# Mutating a helical minibinder against a bacterial toxin

The target was a bacterial toxin, or possibly one domain of it. Its binding site was mostly helical, with a patch of aromatic side chains and several charged residues, chiefly acidic.

Target sequence: MQSMWSSVPSNTYTLAPLAEIDLEEIWFYTFQTWSFAQADNYFRDLLATFEALGAGDRTGRDVDVRPGYLKCPVGSHMVYFRERKDCIEIIRVLHQWQDISQNL

The binder was a 73-residue miniprotein that met this site with two helices.

Starting sequence: NSAEEERLRLIAETKADIKPVHKEMIKTKAQIGEVKAIGAGDAPEQVKRLSSELRPLGHIAPTLILRLEMLPG

Predicted starting complex, target first:
């Protein structure tokens, strides 16, 4: 039942359920469009960004339409997150052309 | 030490789990490409079937990669 990543707060971030789904869809889309290697590389770039945001090595910008949310671009996607006491919570990973008011 | 040995075993097991998923996804993607290239009358039906076989693997593969990245060390 319990996923390994949801029980490891020392990784400096957590993934909301919709963010996990977003990541799966991104990986699968990249795999279908290009290759397994490119899907892996992009996926790892996203995860590295989450780690950097959680560690304070990167910062996000305020999301105008959703107070309390922050955003950070990675490739063709925008990472939406919010700060928690001692980590960040990744809320969504949306393509940069998606309507944020409908998907947040 | 035994903690390090357990970590290394979990990494190896996760990599071993990824390997057959990787092989099956590559194979199925290649089959879709072949079906499209041949263009027989049942090609749309075969592409649909093969694509439905890819879908659960497309969920499993990134889950295993995420698990591997979240192991300590």
């Amino acid at each position: 039942m319990q996923s390994m990543w949801s029980s490891v707060p020392s990784n400096t971030y957590t993934l909301a359920p919709l963010a996990e789904i977003d990541l799966e869809e991104i990986w699968f889309y990249t795999f279908q469009t290009w290759s397994f290697a490119q899907a892996d590389n992009y996926f790892r770039d996203l995860l590295a960004t989450f780690e950097a945001l959680g560690a304070g090595d990167r910062t996000g910008r305020d999301v105008d339409v959703r107070p309390g949310y922050l955003k950070c671009p990675v490739g063709s996607h925008m990472v939406y997150f919010r700060e928690r006491k001692d980590c960040i919570e990744i809320i969504r990973v949306l393509h940069q052309w998606q309507d944020i008011s409908q998907n947040l | 030490n035994s903690a390090e040995e357990e970590r290394l075993r979990l990494i190896a097991e996760t990599k071993a789990d990824i390997k057959p998923v990787h092989k099956e996804m590559i194979k199925t993607k290649a089959q879709i490409g072949e079906v499209k290239a041949i263009g027989a009358g049942d090609a749309p039906e075969q592409v649909k079937r093969l694509s439905s076989e890819l879908r659960p693997l497309g969920h499993i593969a990134p889950t295993l990669i995420l698990r591997l990245e979240m192991l300590p060390g």

All structures and all gains or losses in binding were computed predictions, and none was checked by experiment. Each mutant was built on and compared with the best design up to that point, called the working design.

## K29->T

Binder K29, in the first helix, hydrogen bonded to the backbone of target F31 and W34 and lay against F31 and Q32. With threonine, the modelled interaction got much weaker. No reliable bound arrangement emerged, probably because threonine was too short to reach that backbone.

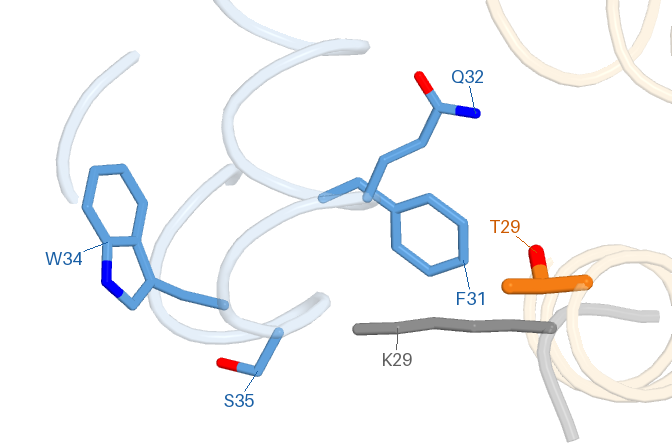
K29->T near target F31, Q32 and W34, with the old side chain gray, the new one orange and target residues blue. Throughout, dashed lines are the polar contacts of just the one model drawn; the description keeps to bonds found in a majority of the models.

## L54->V

In the binder's second helix, L54 rested on target F28 and F31. The valine mutant was predicted to bind far more weakly and could not be placed with confidence. Valine is also hydrophobic, but being a carbon shorter, it may have fallen short of the rings.

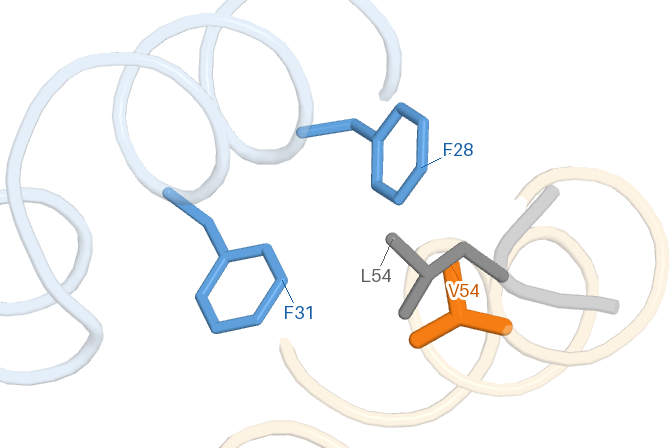
L54->V beside target F28 and F31.

## G58->I

Binder G58 only grazed target E24, W27 and F28. Isoleucine here scored far below the working design, with no dependable model of the complex. The lack of a side chain likely let the second helix sit close to the target, leaving little room for a branched one.

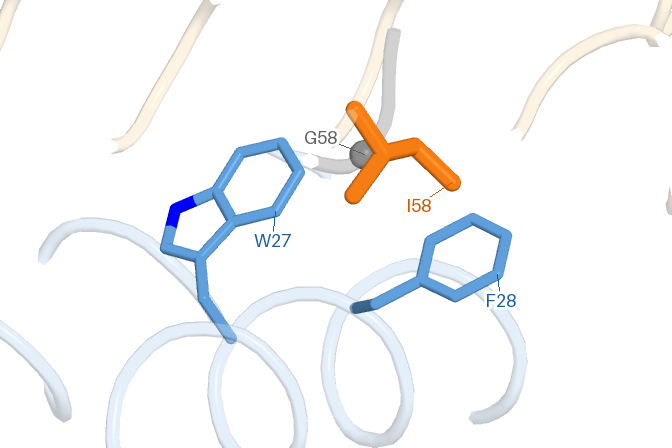
G58->I overlaid on the earlier pose, with target W27 and F28.

## I65->K and L71->F

Binder I65 contacted target W27 and F43, while L71, further along the second helix, had no steady partner. The double mutant was expected to be a weaker binder. K65 kept both aromatic contacts, reached target F36 and formed a salt bridge with D40, whereas F71 made no lasting contact. Placing a charge among the rings may have cost more than the salt bridge repaid, although neither mutation was tested alone.

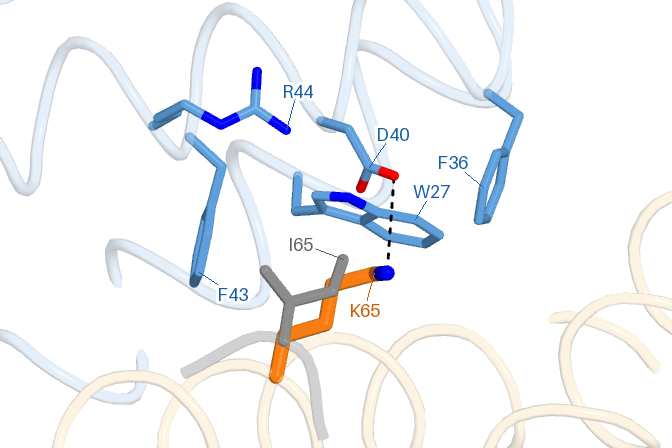
I65->K among target W27, F36, D40 and F43.

## L66->E

Binder L66 nestled against target W5, L15, F43 and L47. Glutamate made the modelled interaction much weaker. The binding geometry became uncertain, plausibly because a carboxylate would have had to shed water to enter this nonpolar cluster.

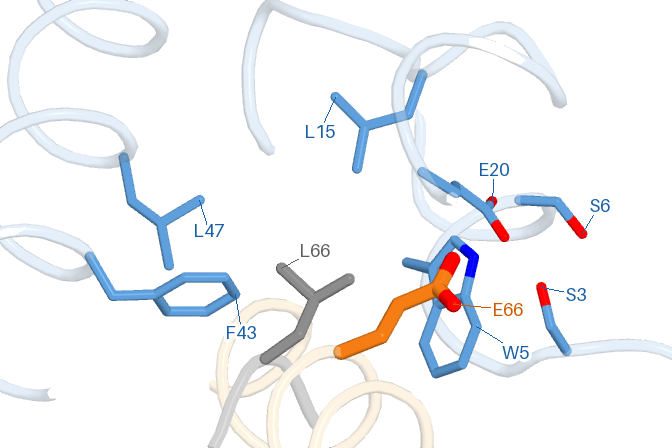
L66->E superimposed on the earlier pose, near target W5, L15, F43 and L47.

## H22->L

From the binder's first helix, H22 leaned on target F36. The leucine mutant scored below the working design and had no convincing placement. A flat ring may have suited F36 better than a branched aliphatic group.

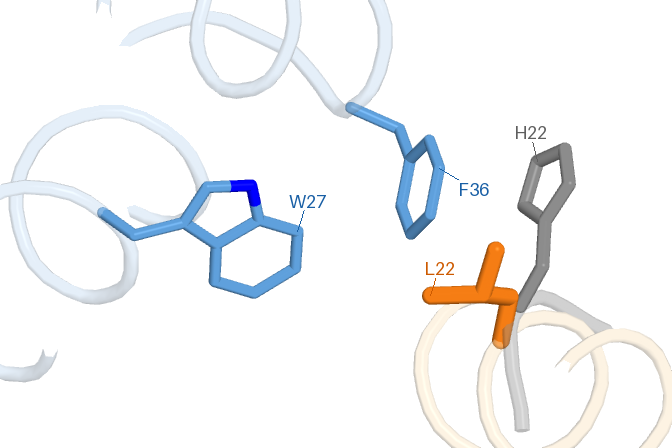
H22->L laid over the earlier pose, with target W27 and F36.

## M25->A and M70->I

Binder M25 spanned target W27, F28 and F31, and binder M70 touched target W5. This mutant was predicted to bind more weakly, and its position on the target was unclear. Alanine could hardly have covered the same rings as a long, flexible methionine, but M70->I may also have contributed.

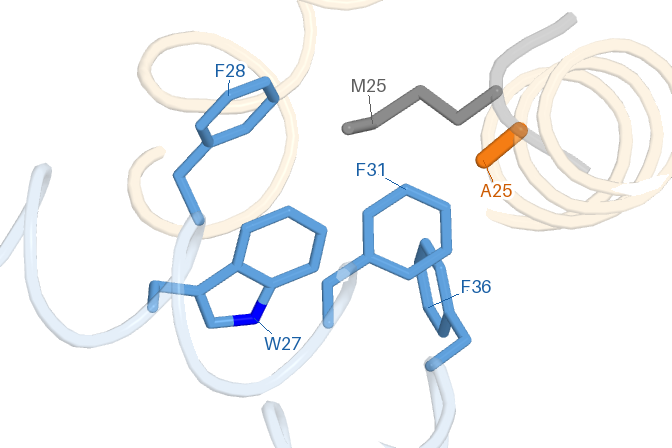
M25->A facing target W27, F28, F31 and F36.

## H22->I and K29->L

These mutations replaced the binder's histidine on target F36 and its lysine bonded to the backbone of target F31 and W34. Together they scored far below the working design, giving no trustworthy complex. A leucine side chain cannot donate hydrogen bonds, which offered one likely cause, though both positions had already been sensitive on their own.

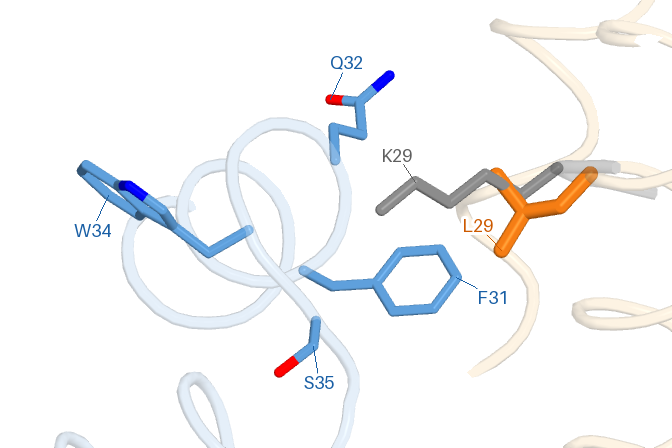
K29->L overlaid on the earlier pose, near target F31, Q32 and W34.

## I65->A

This mutation trimmed the binder isoleucine that lay on target W27 and F43. The modelled interaction got weaker, and no clear binding mode remained. As with the lysine mutant, the result suggested a preference for nonpolar bulk here.

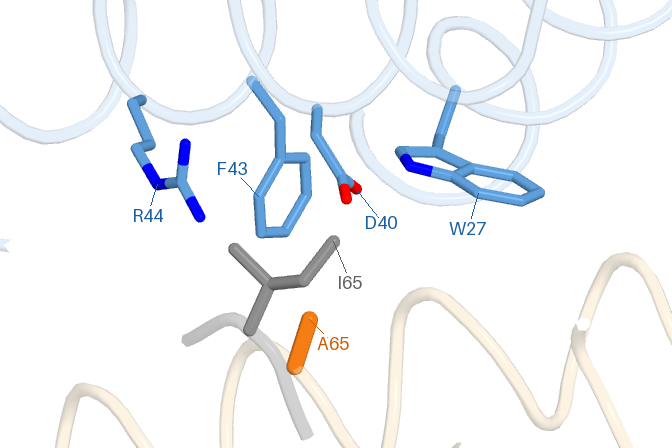
I65->A with target W27, D40, F43 and R44.

## I65->A and M70->K

The same truncation beside target W27 and F43 was paired with lysine at binder M70, which had touched target W5. The mutant was expected to be a much weaker binder and could not be positioned reliably. Since I65->A alone cost less, M70->K probably added to the loss, perhaps by bringing a charge to a nonpolar contact.

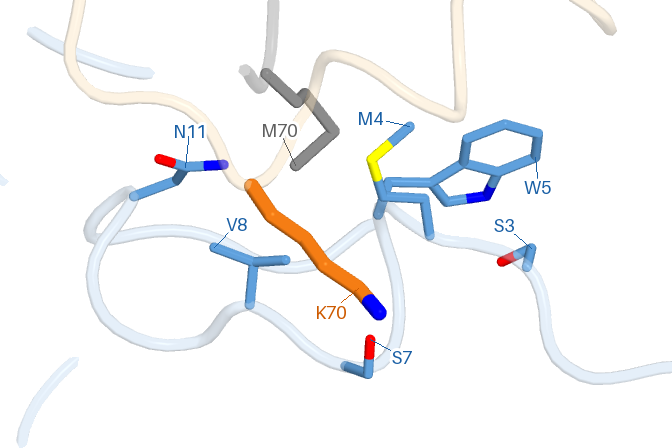
M70->K superimposed on the earlier pose, near target M4, W5 and V8.

## I26->M and K29->Y

Binder I26 only brushed target F31, while K29 held the backbone of target F31 and W34. Predicted binding was far weaker with the pair, and the model settled on no secure arrangement. Tyrosine, like threonine and leucine, probably could not mimic lysine's flexible reach and amino group. The effect of I26->M was not isolated.

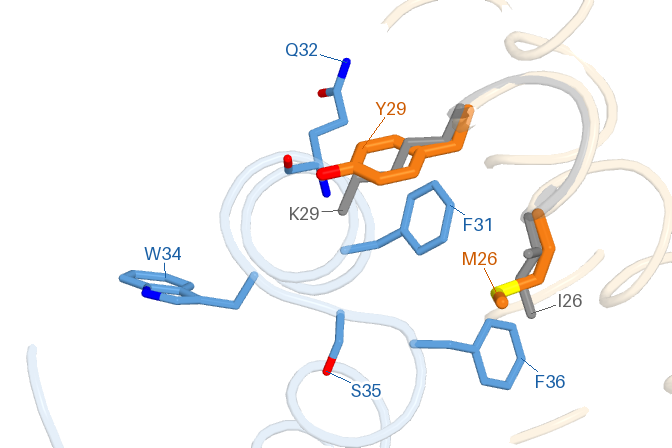
K29->Y and I26->M laid over the earlier pose, with target F31, Q32, W34 and F36.

## T63->R and G73->Q

Binder T63 made only glancing contact with target W5 and E24, and the terminal G73 had no regular partner. This mutant scored far above the starting sequence and became the working design. R63 lay against target E24 and formed a salt bridge with it, while Q73 made no steady contact. A long, positive side chain reaching an acidic surface was the likelier explanation, but the two mutations were only tested together.

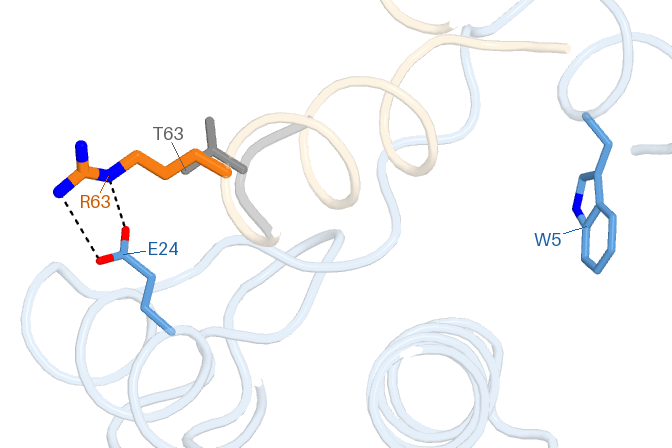
T63->R beside target W5 and E24.

## I26->F

Binder I26, at the fringe of target F31, was next changed on its own. The modelled interaction stayed about the same, so the mutation was not kept. Binder F26 and M25 both picked up contact with target F36, but the extra packing apparently added little.

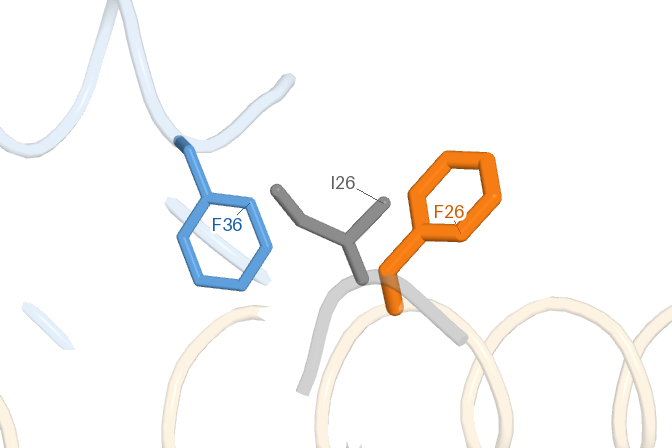
I26->F next to target F36.

## A61->I and P62->E

Binder A61 sat against target W27, and P62 against target E24, W27 and F43. The double mutant was predicted to bind much more weakly, without a credible bound structure. Isoleucine may have crowded W27, or glutamate may have been repelled by E24 and poorly hydrated among the rings.

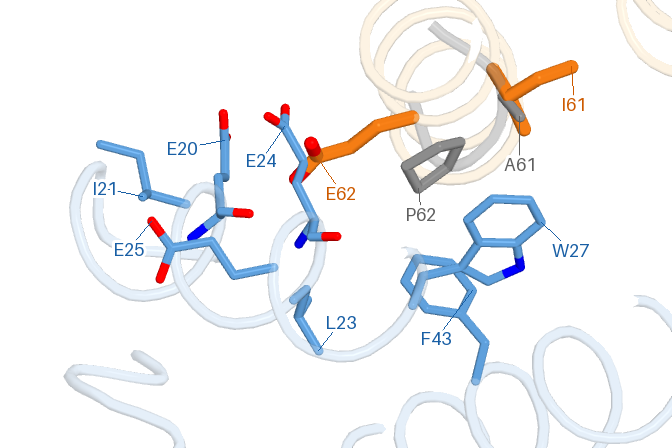
P62->E and A61->I overlaid on the earlier pose, near target E20, E24, W27 and F43.

## I65->A in the R63 and Q73 background

Binder I65, still on target W27 and F43, was shortened again in the updated working design. The mutant scored below that design. A65 had no stable target contact and the binder shifted, suggesting that R63 and Q73 had not made this hydrophobic support dispensable.

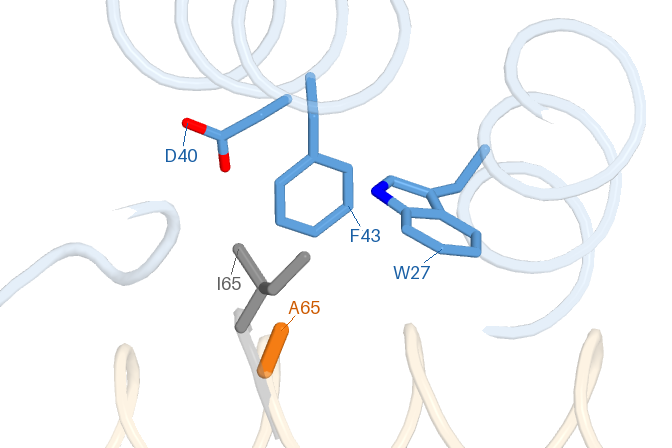
I65->A near target W27, D40 and F43.

## V47->F and P62->F

In the binder's second helix, V47 had no consistent contact, whereas P62 met target E24, W27 and F43. With two phenylalanines the modelled interaction got stronger, and both were carried forward. F62 kept proline's partners and added target L23, while F47 stayed out of steady contact.

Elsewhere, binder R55 gained a salt bridge to target E25, and binder M25 and H59 settled against target F36 and E24, respectively. Binder R63 lost its hold on target E24, and binder L66 left target L47. F62 plausibly filled the aromatic patch better, and removing a proline may have eased the helix, but a contribution from F47 could not be excluded.

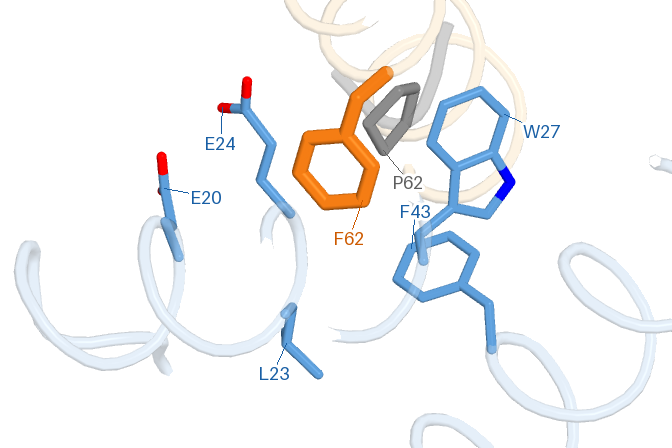
P62->F among target L23, E24, W27 and F43.

## P72->K

Binder P72, at the end of the second helix, had no persistent target contact. The lysine mutant was predicted to bind more tightly and became the working design. K72 lay near target R44, a like charge, so its own contact did not explain the gain. However, binder Q73 now touched and hydrogen bonded to target Y13, and binder M70 moved from target Y13 to L47. Losing proline may have freed the tail to rearrange.

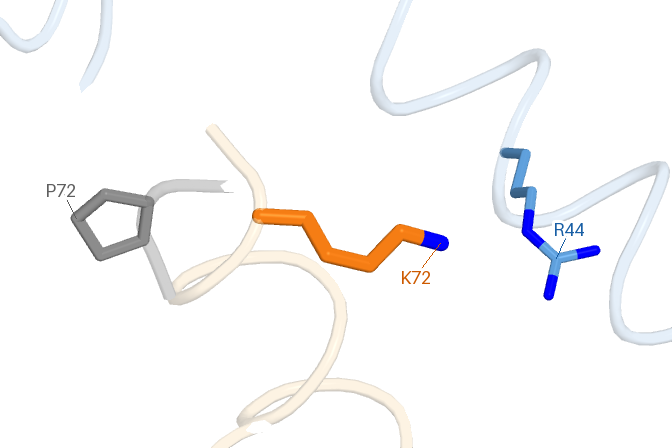
P72->K close to target R44.

## The final design and what the predictions favored

The best design carried V47->F, P62->F, T63->R, P72->K and G73->Q. It was expected to be a much stronger binder than the start, and its interface was modelled with confidence.

Final sequence: NSAEEERLRLIAETKADIKPVHKEMIKTKAQIGEVKAIGAGDAPEQFKRLSSELRPLGHIAFRLILRLEMLKQ

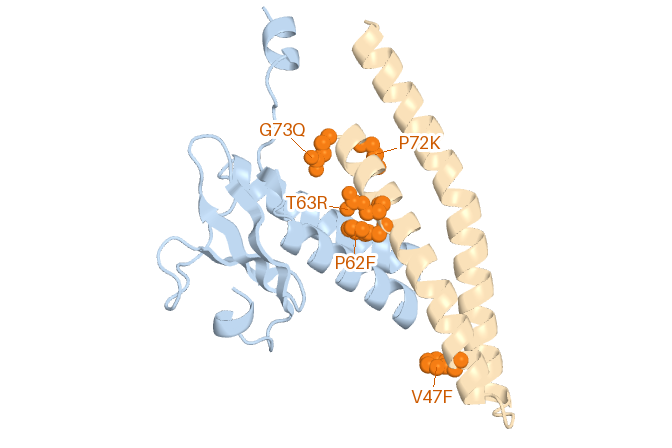
The whole final complex, with the target pale blue, the binder pale orange and side chains that differ from the start as orange spheres.

The predictions favored a hydrophobic binder face over target W27, F28, F31 and F43, built from methionine at 25, leucine at 54 and 66, phenylalanine at 62 and isoleucine at 65. Binder G58, and possibly A61, was best left small. In the first helix, binder H22 supplied a ring against target F36, and K29 a long hydrogen bond donor for the target backbone.

Around that core, the favored design set binder R55, H59 and R63 against target E25, E24 and E20, and binder E69 against target R44. Its proline-free tail placed Q73 by target Y13 and E51. The predictions argued against shortening the hydrophobic contacts, replacing binder K29 or H22, adding bulk at 58, or putting charge into the nonpolar core.